# Mutating a nanobody against a helix-turn-helix regulator

The target was a helix-turn-helix transcriptional regulator from Bacilli, possibly a single domain of it.

Target sequence: MCCWLLIYDSIKEKLITHLEVIVLEIVNHVQHYRKQANLTQEKLAQLAHVSRKTINSLERGHYTPSLLLALQISKILNLDINVIFSIKE

Starting nanobody, numbered sequentially along the chain: EVQLQASGGGFVQPGGSLRLSCAASGAISSTSNPGWFRQAPGKEREFVSAINGGIVTIHYYADSVKGRFTISRDNSKNTVYLQMNSLRAEDTATYYCAWREVRSGSRFYVYWGQGTQVTVSS

The predicted pose of the binder on its target:
């Protein structure tokens, strides 16, 4: 009984850690479409009312944007939000 | 009511070319943004290309097709085209045209055409 509970808890923790890493990634194409719209990071930041550093961090994948920022970028680029952002499996 | 007729699909060898057309009937705003999407079996529909109208016309391409595909439109015919060059096996899909209306508060594709099959295989 006791050995089974310890094994179960270990397996459960490994599985949960795997699932969290695999399931929750955002793929964003902000840099790709920003460049095609002939916008600098500074200009996009100005239009979105954020710092240029925020746009740079977003484009490098270090930052998951708020829903508001994602919708603002969609409006500025005039592209559907799902073209610019998606969840990676 | 807007109706979209897509055509120009077919079978082609790798490295070949195809030109897709999508003619719209009915009233389409001059600010409408036509685009192309594709869906391969077992995959989600993905964006290919779009033309954004407005003060400055912008042509958007998915990274996977940029440099190989060219989107264009002929407003006199209410038609959008997709010139596909240097085709690869991974371009095999059903291609759909769509028109996105830009309205106050609305920014999604409203009208979808019937798909046209593109098959790239040796």

All structures and binding effects described here were predicted by computation, and none was measured.

1. The first mutant, T31N/R107Q, altered the nanobody's CDR1 and CDR3 loops, and predicted binding was greatly reduced. Neither original residue had a consistent contact with the target, and the mutant could not be placed reliably, so the contacts did not explain the loss. The starting design remained the template, the best design so far and the base for the next mutant.

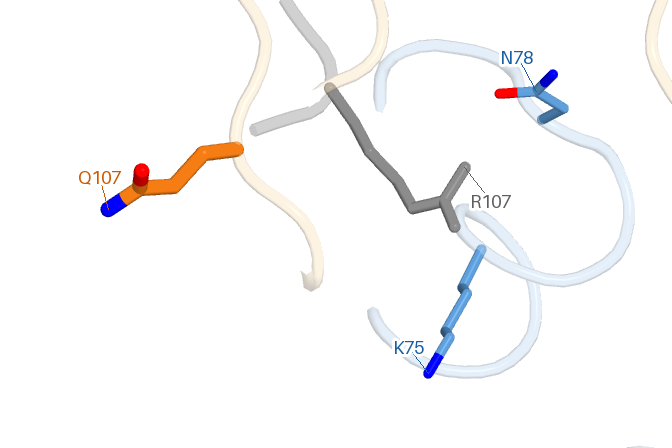
R107Q overlaid on the template pose near target K75 and N78, with the old side chain gray, the new one orange and target residues blue. Throughout, dashed lines are the polar contacts of just the one model drawn; a bond that most other predictions lack is treated as absent in the text.

2. N52T, in CDR2, came out far behind in the prediction. The asparagine had rested against target N78 and hydrogen-bonded to the backbone of target L77 and N78. With threonine, no dependable binding mode emerged, perhaps because its shorter, branched side chain could not stand in for the amide.

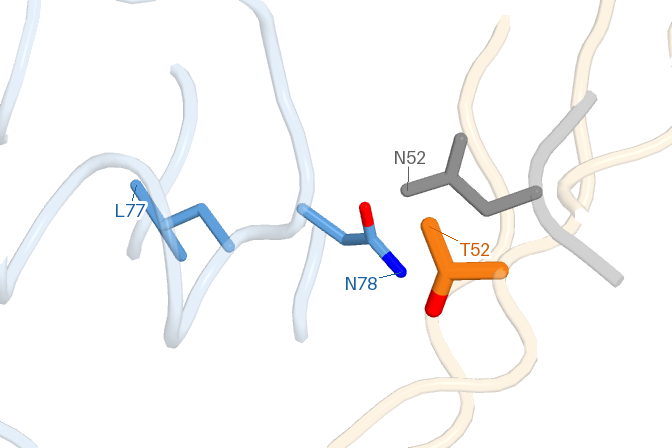
N52T beside target L77 and N78.

3. R100V, in CDR3, was predicted to be very harmful. The arginine had hydrogen-bonded to target N78, including its backbone, lain against target L79 and D80, and formed a salt bridge with that aspartate. A valine side chain can make none of those polar bonds, which may be why the mutant's position on the target became uncertain.

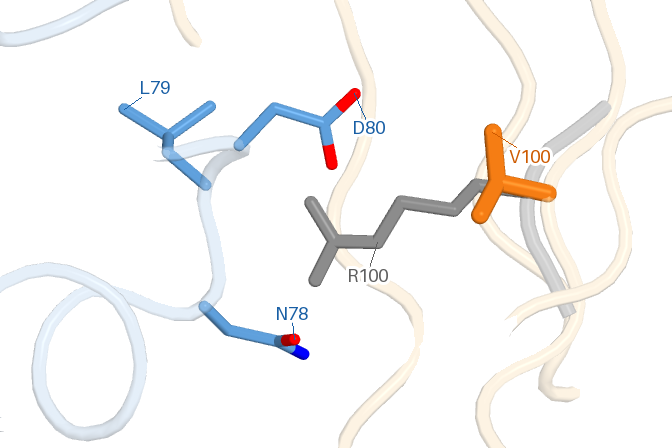
R100V overlaid on the template pose near target N78, L79 and D80.

4. With Y109F, also in CDR3, predicted binding was much weaker. Only a hydroxyl group was removed, yet the complex could no longer be modelled with confidence. The tyrosine had no persistent target contact in this template, so no particular lost bond could be blamed.

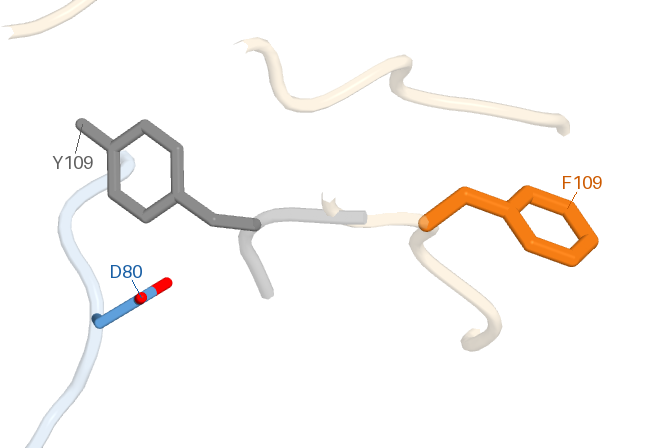
Y109F overlaid on the template pose near target D80.

5. Y109W put a larger ring at the same position, and the modelled interface deteriorated sharply. Again no clear binding mode appeared. The contacts offered no reason, but an aromatic ring alone was apparently not enough to replace this tyrosine.

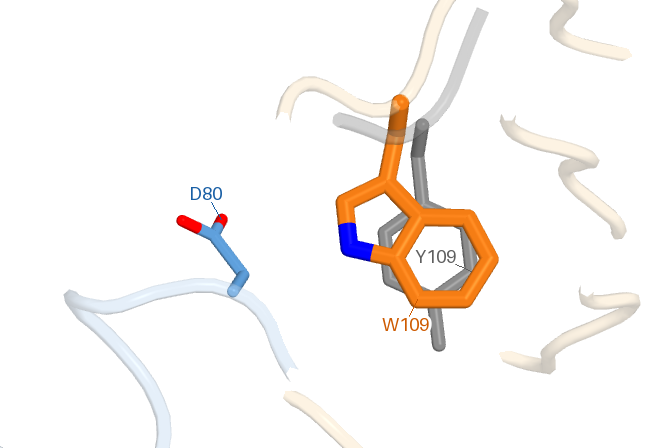
Y109W beside target D80.

6. R100L/Y109E fell far behind the template in the prediction and had no reliable placement. Leucine removed the arginine's polar links to target N78 and D80, while glutamate added a negative charge that D80 might repel. Other mutations at each position had already been damaging alone, so either could have been responsible.

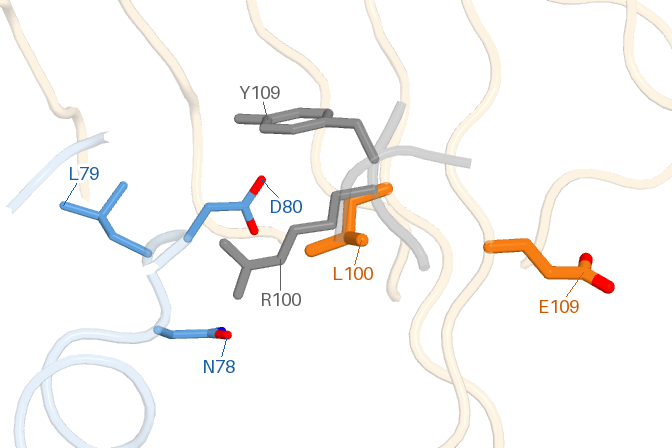
R100L/Y109E overlaid on the template pose near target N78, L79 and D80.

7. I55S/I58V shortened two CDR2 side chains, and predicted binding was improved. Position 55 had no lasting target contact before or after, and valine at 58 kept the isoleucine's contact with A37 on a target helix. Elsewhere, binder F37 in the framework gained a hydrophobic contact with target V83, while binder R100 lost its salt bridge to target D80. The smaller side chains may have let the nanobody settle differently, though their effects were not separated. This mutant became the template.

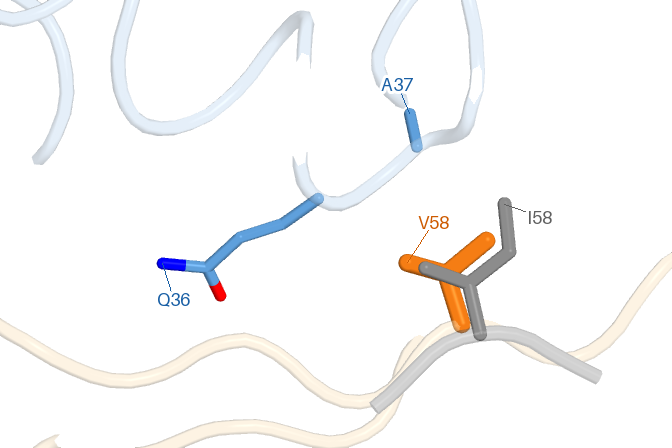
I58V beside target Q36 and A37.

8. N52L/Y109W greatly reduced predicted binding. In the new template, binder N52 touched target N78 and hydrogen-bonded to the backbone of target L77, while binder Y109 now lay against target D80 and bonded to it through its own backbone. The mutant had no trustworthy placement, echoing the earlier single mutations at both positions.

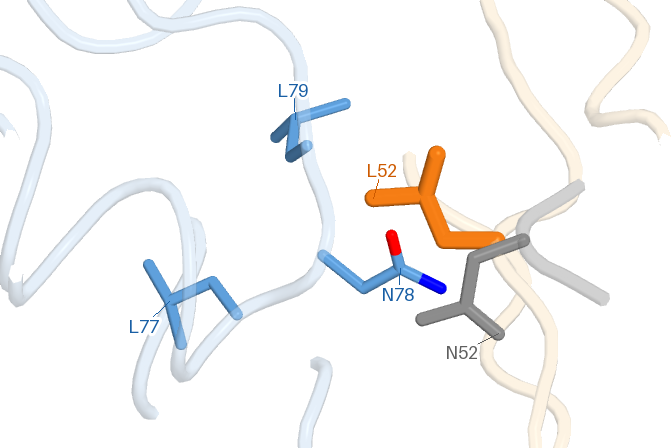
N52L overlaid on the template pose near target L77, N78 and L79.

9. R100N came out ahead in the prediction. The arginine's hydrogen bonds to target N78 disappeared, and the asparagine only grazed that residue. Further along CDR3, however, binder S106 settled against target I81 and used its backbone to hydrogen-bond to target S74 and the backbone of I81. Binder D63 stopped resting against target H32. A short polar side chain may have allowed the loop to rearrange in a way that hydrophobic valine, tried on an earlier template, did not. R100N was carried forward.

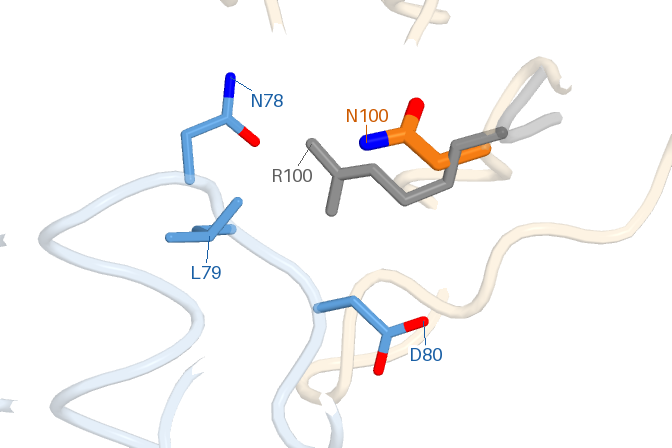
R100N beside target N78, L79 and D80.

10. N52Y made predicted binding far weaker. The template's asparagine sat against target N78 and hydrogen-bonded to its backbone, whereas the tyrosine mutant gave no convincing complex. Since the small threonine had also fared badly, the asparagine's particular shape and polarity probably mattered more than size alone.

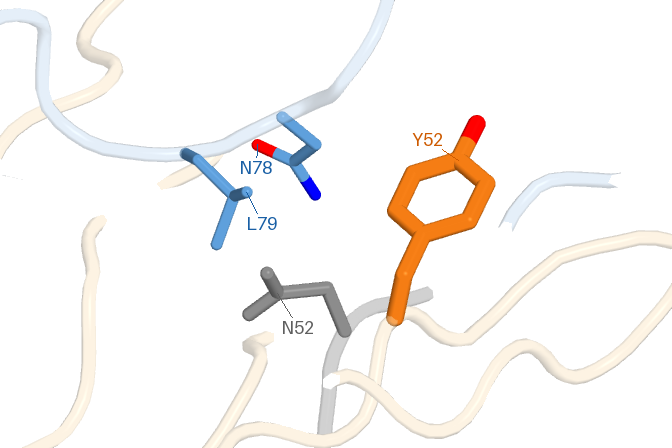
N52Y beside target N78 and L79.

11. V58T/N100W was predicted to be harmful. Threonine preserved the contact with target A37, and tryptophan spread over target N78, L79 and D80, reaching much more than the asparagine had. Meanwhile, binder S106 lost its hold on target S74 and I81. The large ring may have gained local contact at the expense of the rest of CDR3, although the more polar residue at 58 could also have contributed.

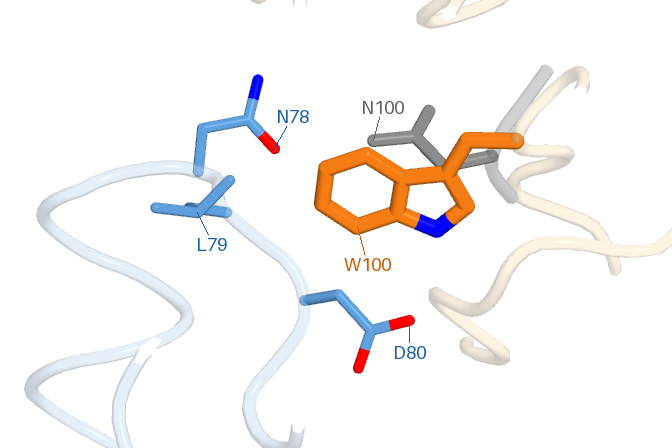
N100W beside target N78, L79 and D80.

12. With N52L/R107N, the modelled interface deteriorated greatly. Leucine still touched target N78 but could not hydrogen-bond to its backbone. Binder R107 had lain along target K75, N78 and L79 and bonded to N78. Its replacement lost that bond and the K75 contact, and hydrogen-bonded to target S74 instead. Binder S106 also lost its links to target S74 and I81. The new bonds apparently did not make up for the losses, and the template stayed as it was.

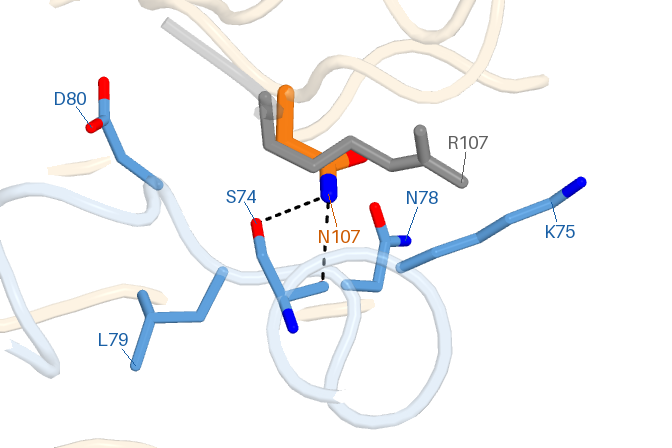
R107N beside target S74, K75, N78, L79 and D80.

13. V58E/R107Q came out far behind in the prediction, with no well-defined complex. Glutamate put a charge where valine had met the small, nonpolar target A37, plausibly a poor match. Glutamine replaced the arginine that had contacted target K75, N78 and L79, and this pair alone could not show which mutation mattered.

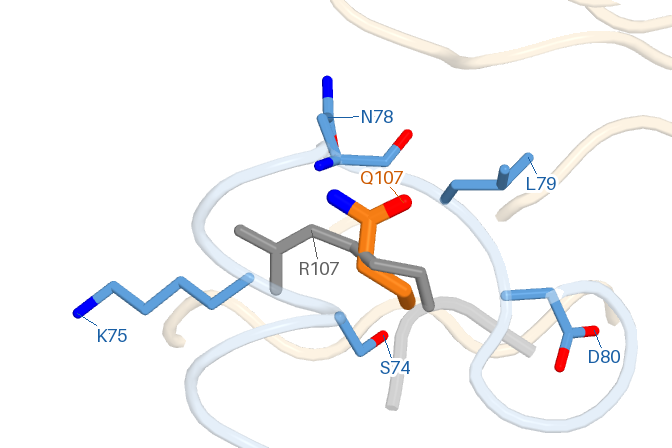
R107Q overlaid on the template pose near target S74, K75, N78, L79 and D80.

14. For R107Q/F108L, predicted binding was stronger. Glutamine stayed against target N78 and L79 but gave up the arginine's K75 contact and its hydrogen bond to N78. Binder F108 had leaned on target I81, whereas leucine only brushed target D80, I81 and N82. Binder N33 in CDR1 gained a hydrogen bond to target N78, while binder S106 lost its backbone bonds and binder F47 lost contact with target L79. The earlier mutants containing R107Q had both done badly, so its effect may have depended on the accompanying mutation or the template. Neither mutation was tested alone, and both entered the template.

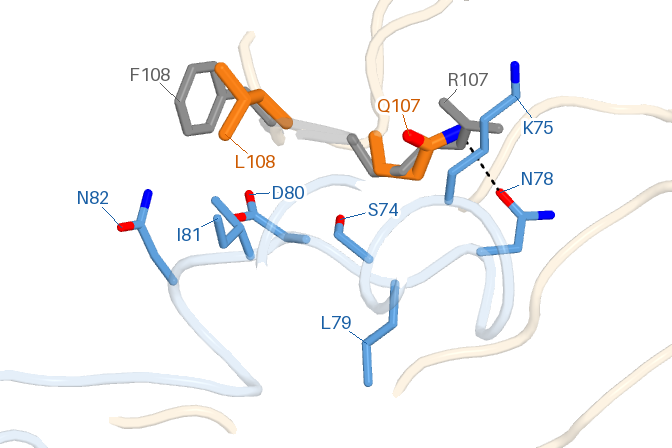
R107Q/F108L beside target S74, K75 and N78 through N82.

15. N52L/Y109Q was predicted to be highly harmful, and the mutant could not be positioned with any certainty. In this template, binder N52 touched target N78 without a hydrogen bond, and binder Y109 still lay against target D80 with a backbone bond to it. Glutamine could in principle keep a backbone bond, so the loss more likely reflected side-chain fit at one or both positions.

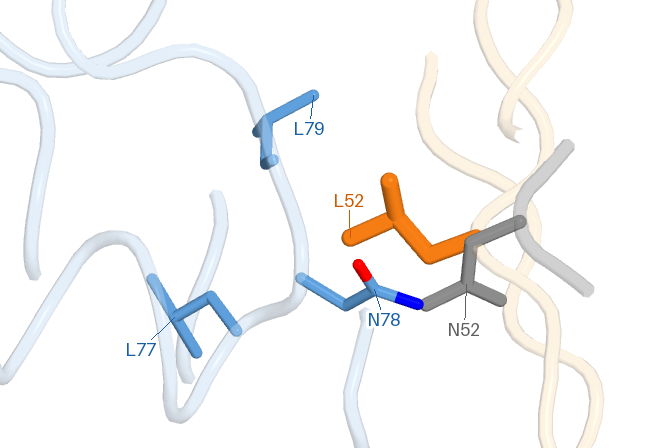
N52L overlaid on the template pose near target L77, N78 and L79.

16. G53F, in CDR2, reduced predicted binding. Glycine and phenylalanine each made only glancing contact with target N78, so the contacts did not account for the difference. Glycine allows backbone shapes that other residues resist, and the loop may have relied on that freedom.

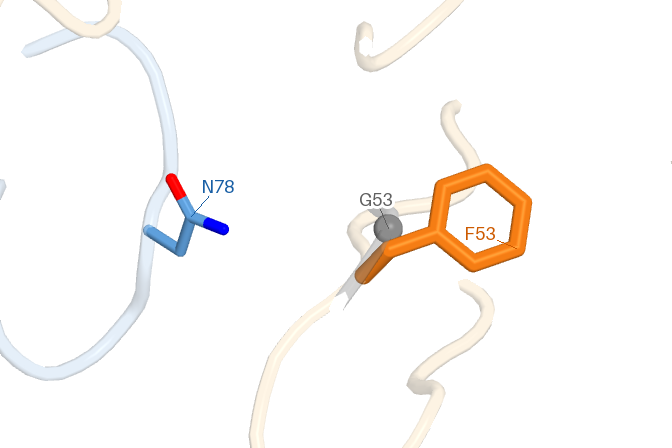
G53F beside target N78.

17. N52H left predicted binding much weaker. The asparagine's contact with target N78 gave way to an uncertain binding mode. Histidine can donate and accept hydrogen bonds, so polarity alone seemed insufficient here without the asparagine's compact shape.

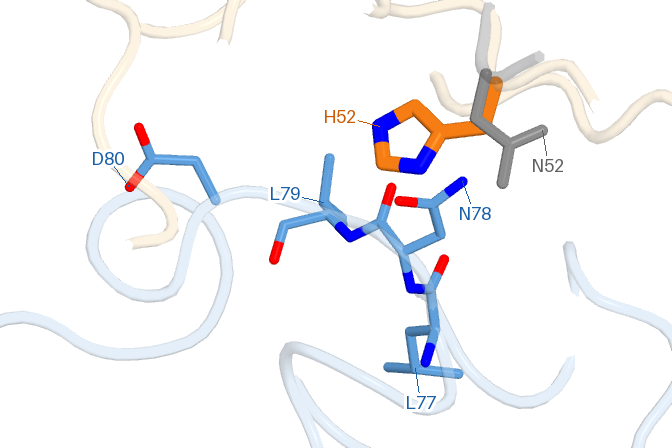
N52H overlaid on the template pose near target L77, N78, L79 and D80.

18. N52A/Y109A cut both side chains back to a methyl group, and the modelled interface deteriorated severely. The groups that had rested against target N78 and D80 were gone, and no credible placement was found. Making room appeared no more useful at these positions than adding bulk, and the template was kept.

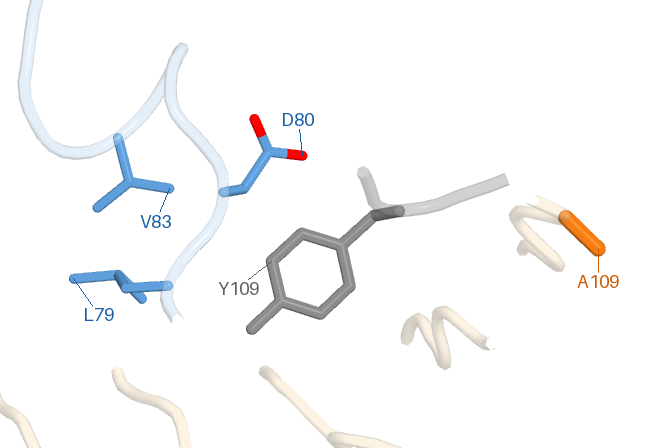
Y109A overlaid on the template pose near target L79, D80 and V83.

The best design was mutant 14, which carried I55S/I58V/R100N/R107Q/F108L. Its predicted binding was far stronger than that of the starting nanobody, and its interface was modelled with confidence.

Final sequence: EVQLQASGGGFVQPGGSLRLSCAASGAISSTSNPGWFRQAPGKEREFVSAINGGSVTVHYYADSVKGRFTISRDNSKNTVYLQMNSLRAEDTATYYCAWNEVRSGSQLYVYWGQGTQVTVSS

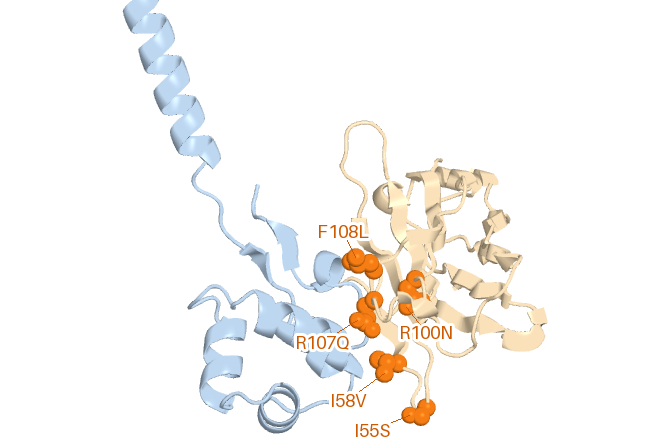
The final complex, with the target pale blue, the binder pale orange and the side chains that differ from the start as orange spheres.

On the target's helices, the predictions favored a binder with aromatic and small nonpolar side chains. Binder F37 and F47 met target V83, with F47 also reaching target Y33, and binder V58 touched target A37. Binder Y60 covered target Y33, Q36, A37, L77 and L79 and hydrogen-bonded to the L77 backbone, while the backbone of binder Y61 bonded to target H32 and Q36. These framework aromatics were never mutated, so their importance was inferred from contacts alone.

Around the target loop from N78 to D80, the predictions favored mostly neutral, polar side chains. Binder N33 hydrogen-bonded to target N78, binder N52 and Q107 lay against that same residue, and binder Y109 held target D80. Asparagine was preferred over arginine at binder position 100, while S55/V58 and Q107/L108 were supported only as pairs.

Above all, the predictions favored keeping binder N52 and Y109, since every mutant that replaced either fell far behind. They also argued against valine at binder position 100 and phenylalanine at 53. Paired mutations gave less certain warnings against larger hydrophobic residues at 100 and polar or charged ones at 58. Extra contact at a single residue was a poor guide, because each predicted improvement gave up some interactions while gaining others away from the mutated positions.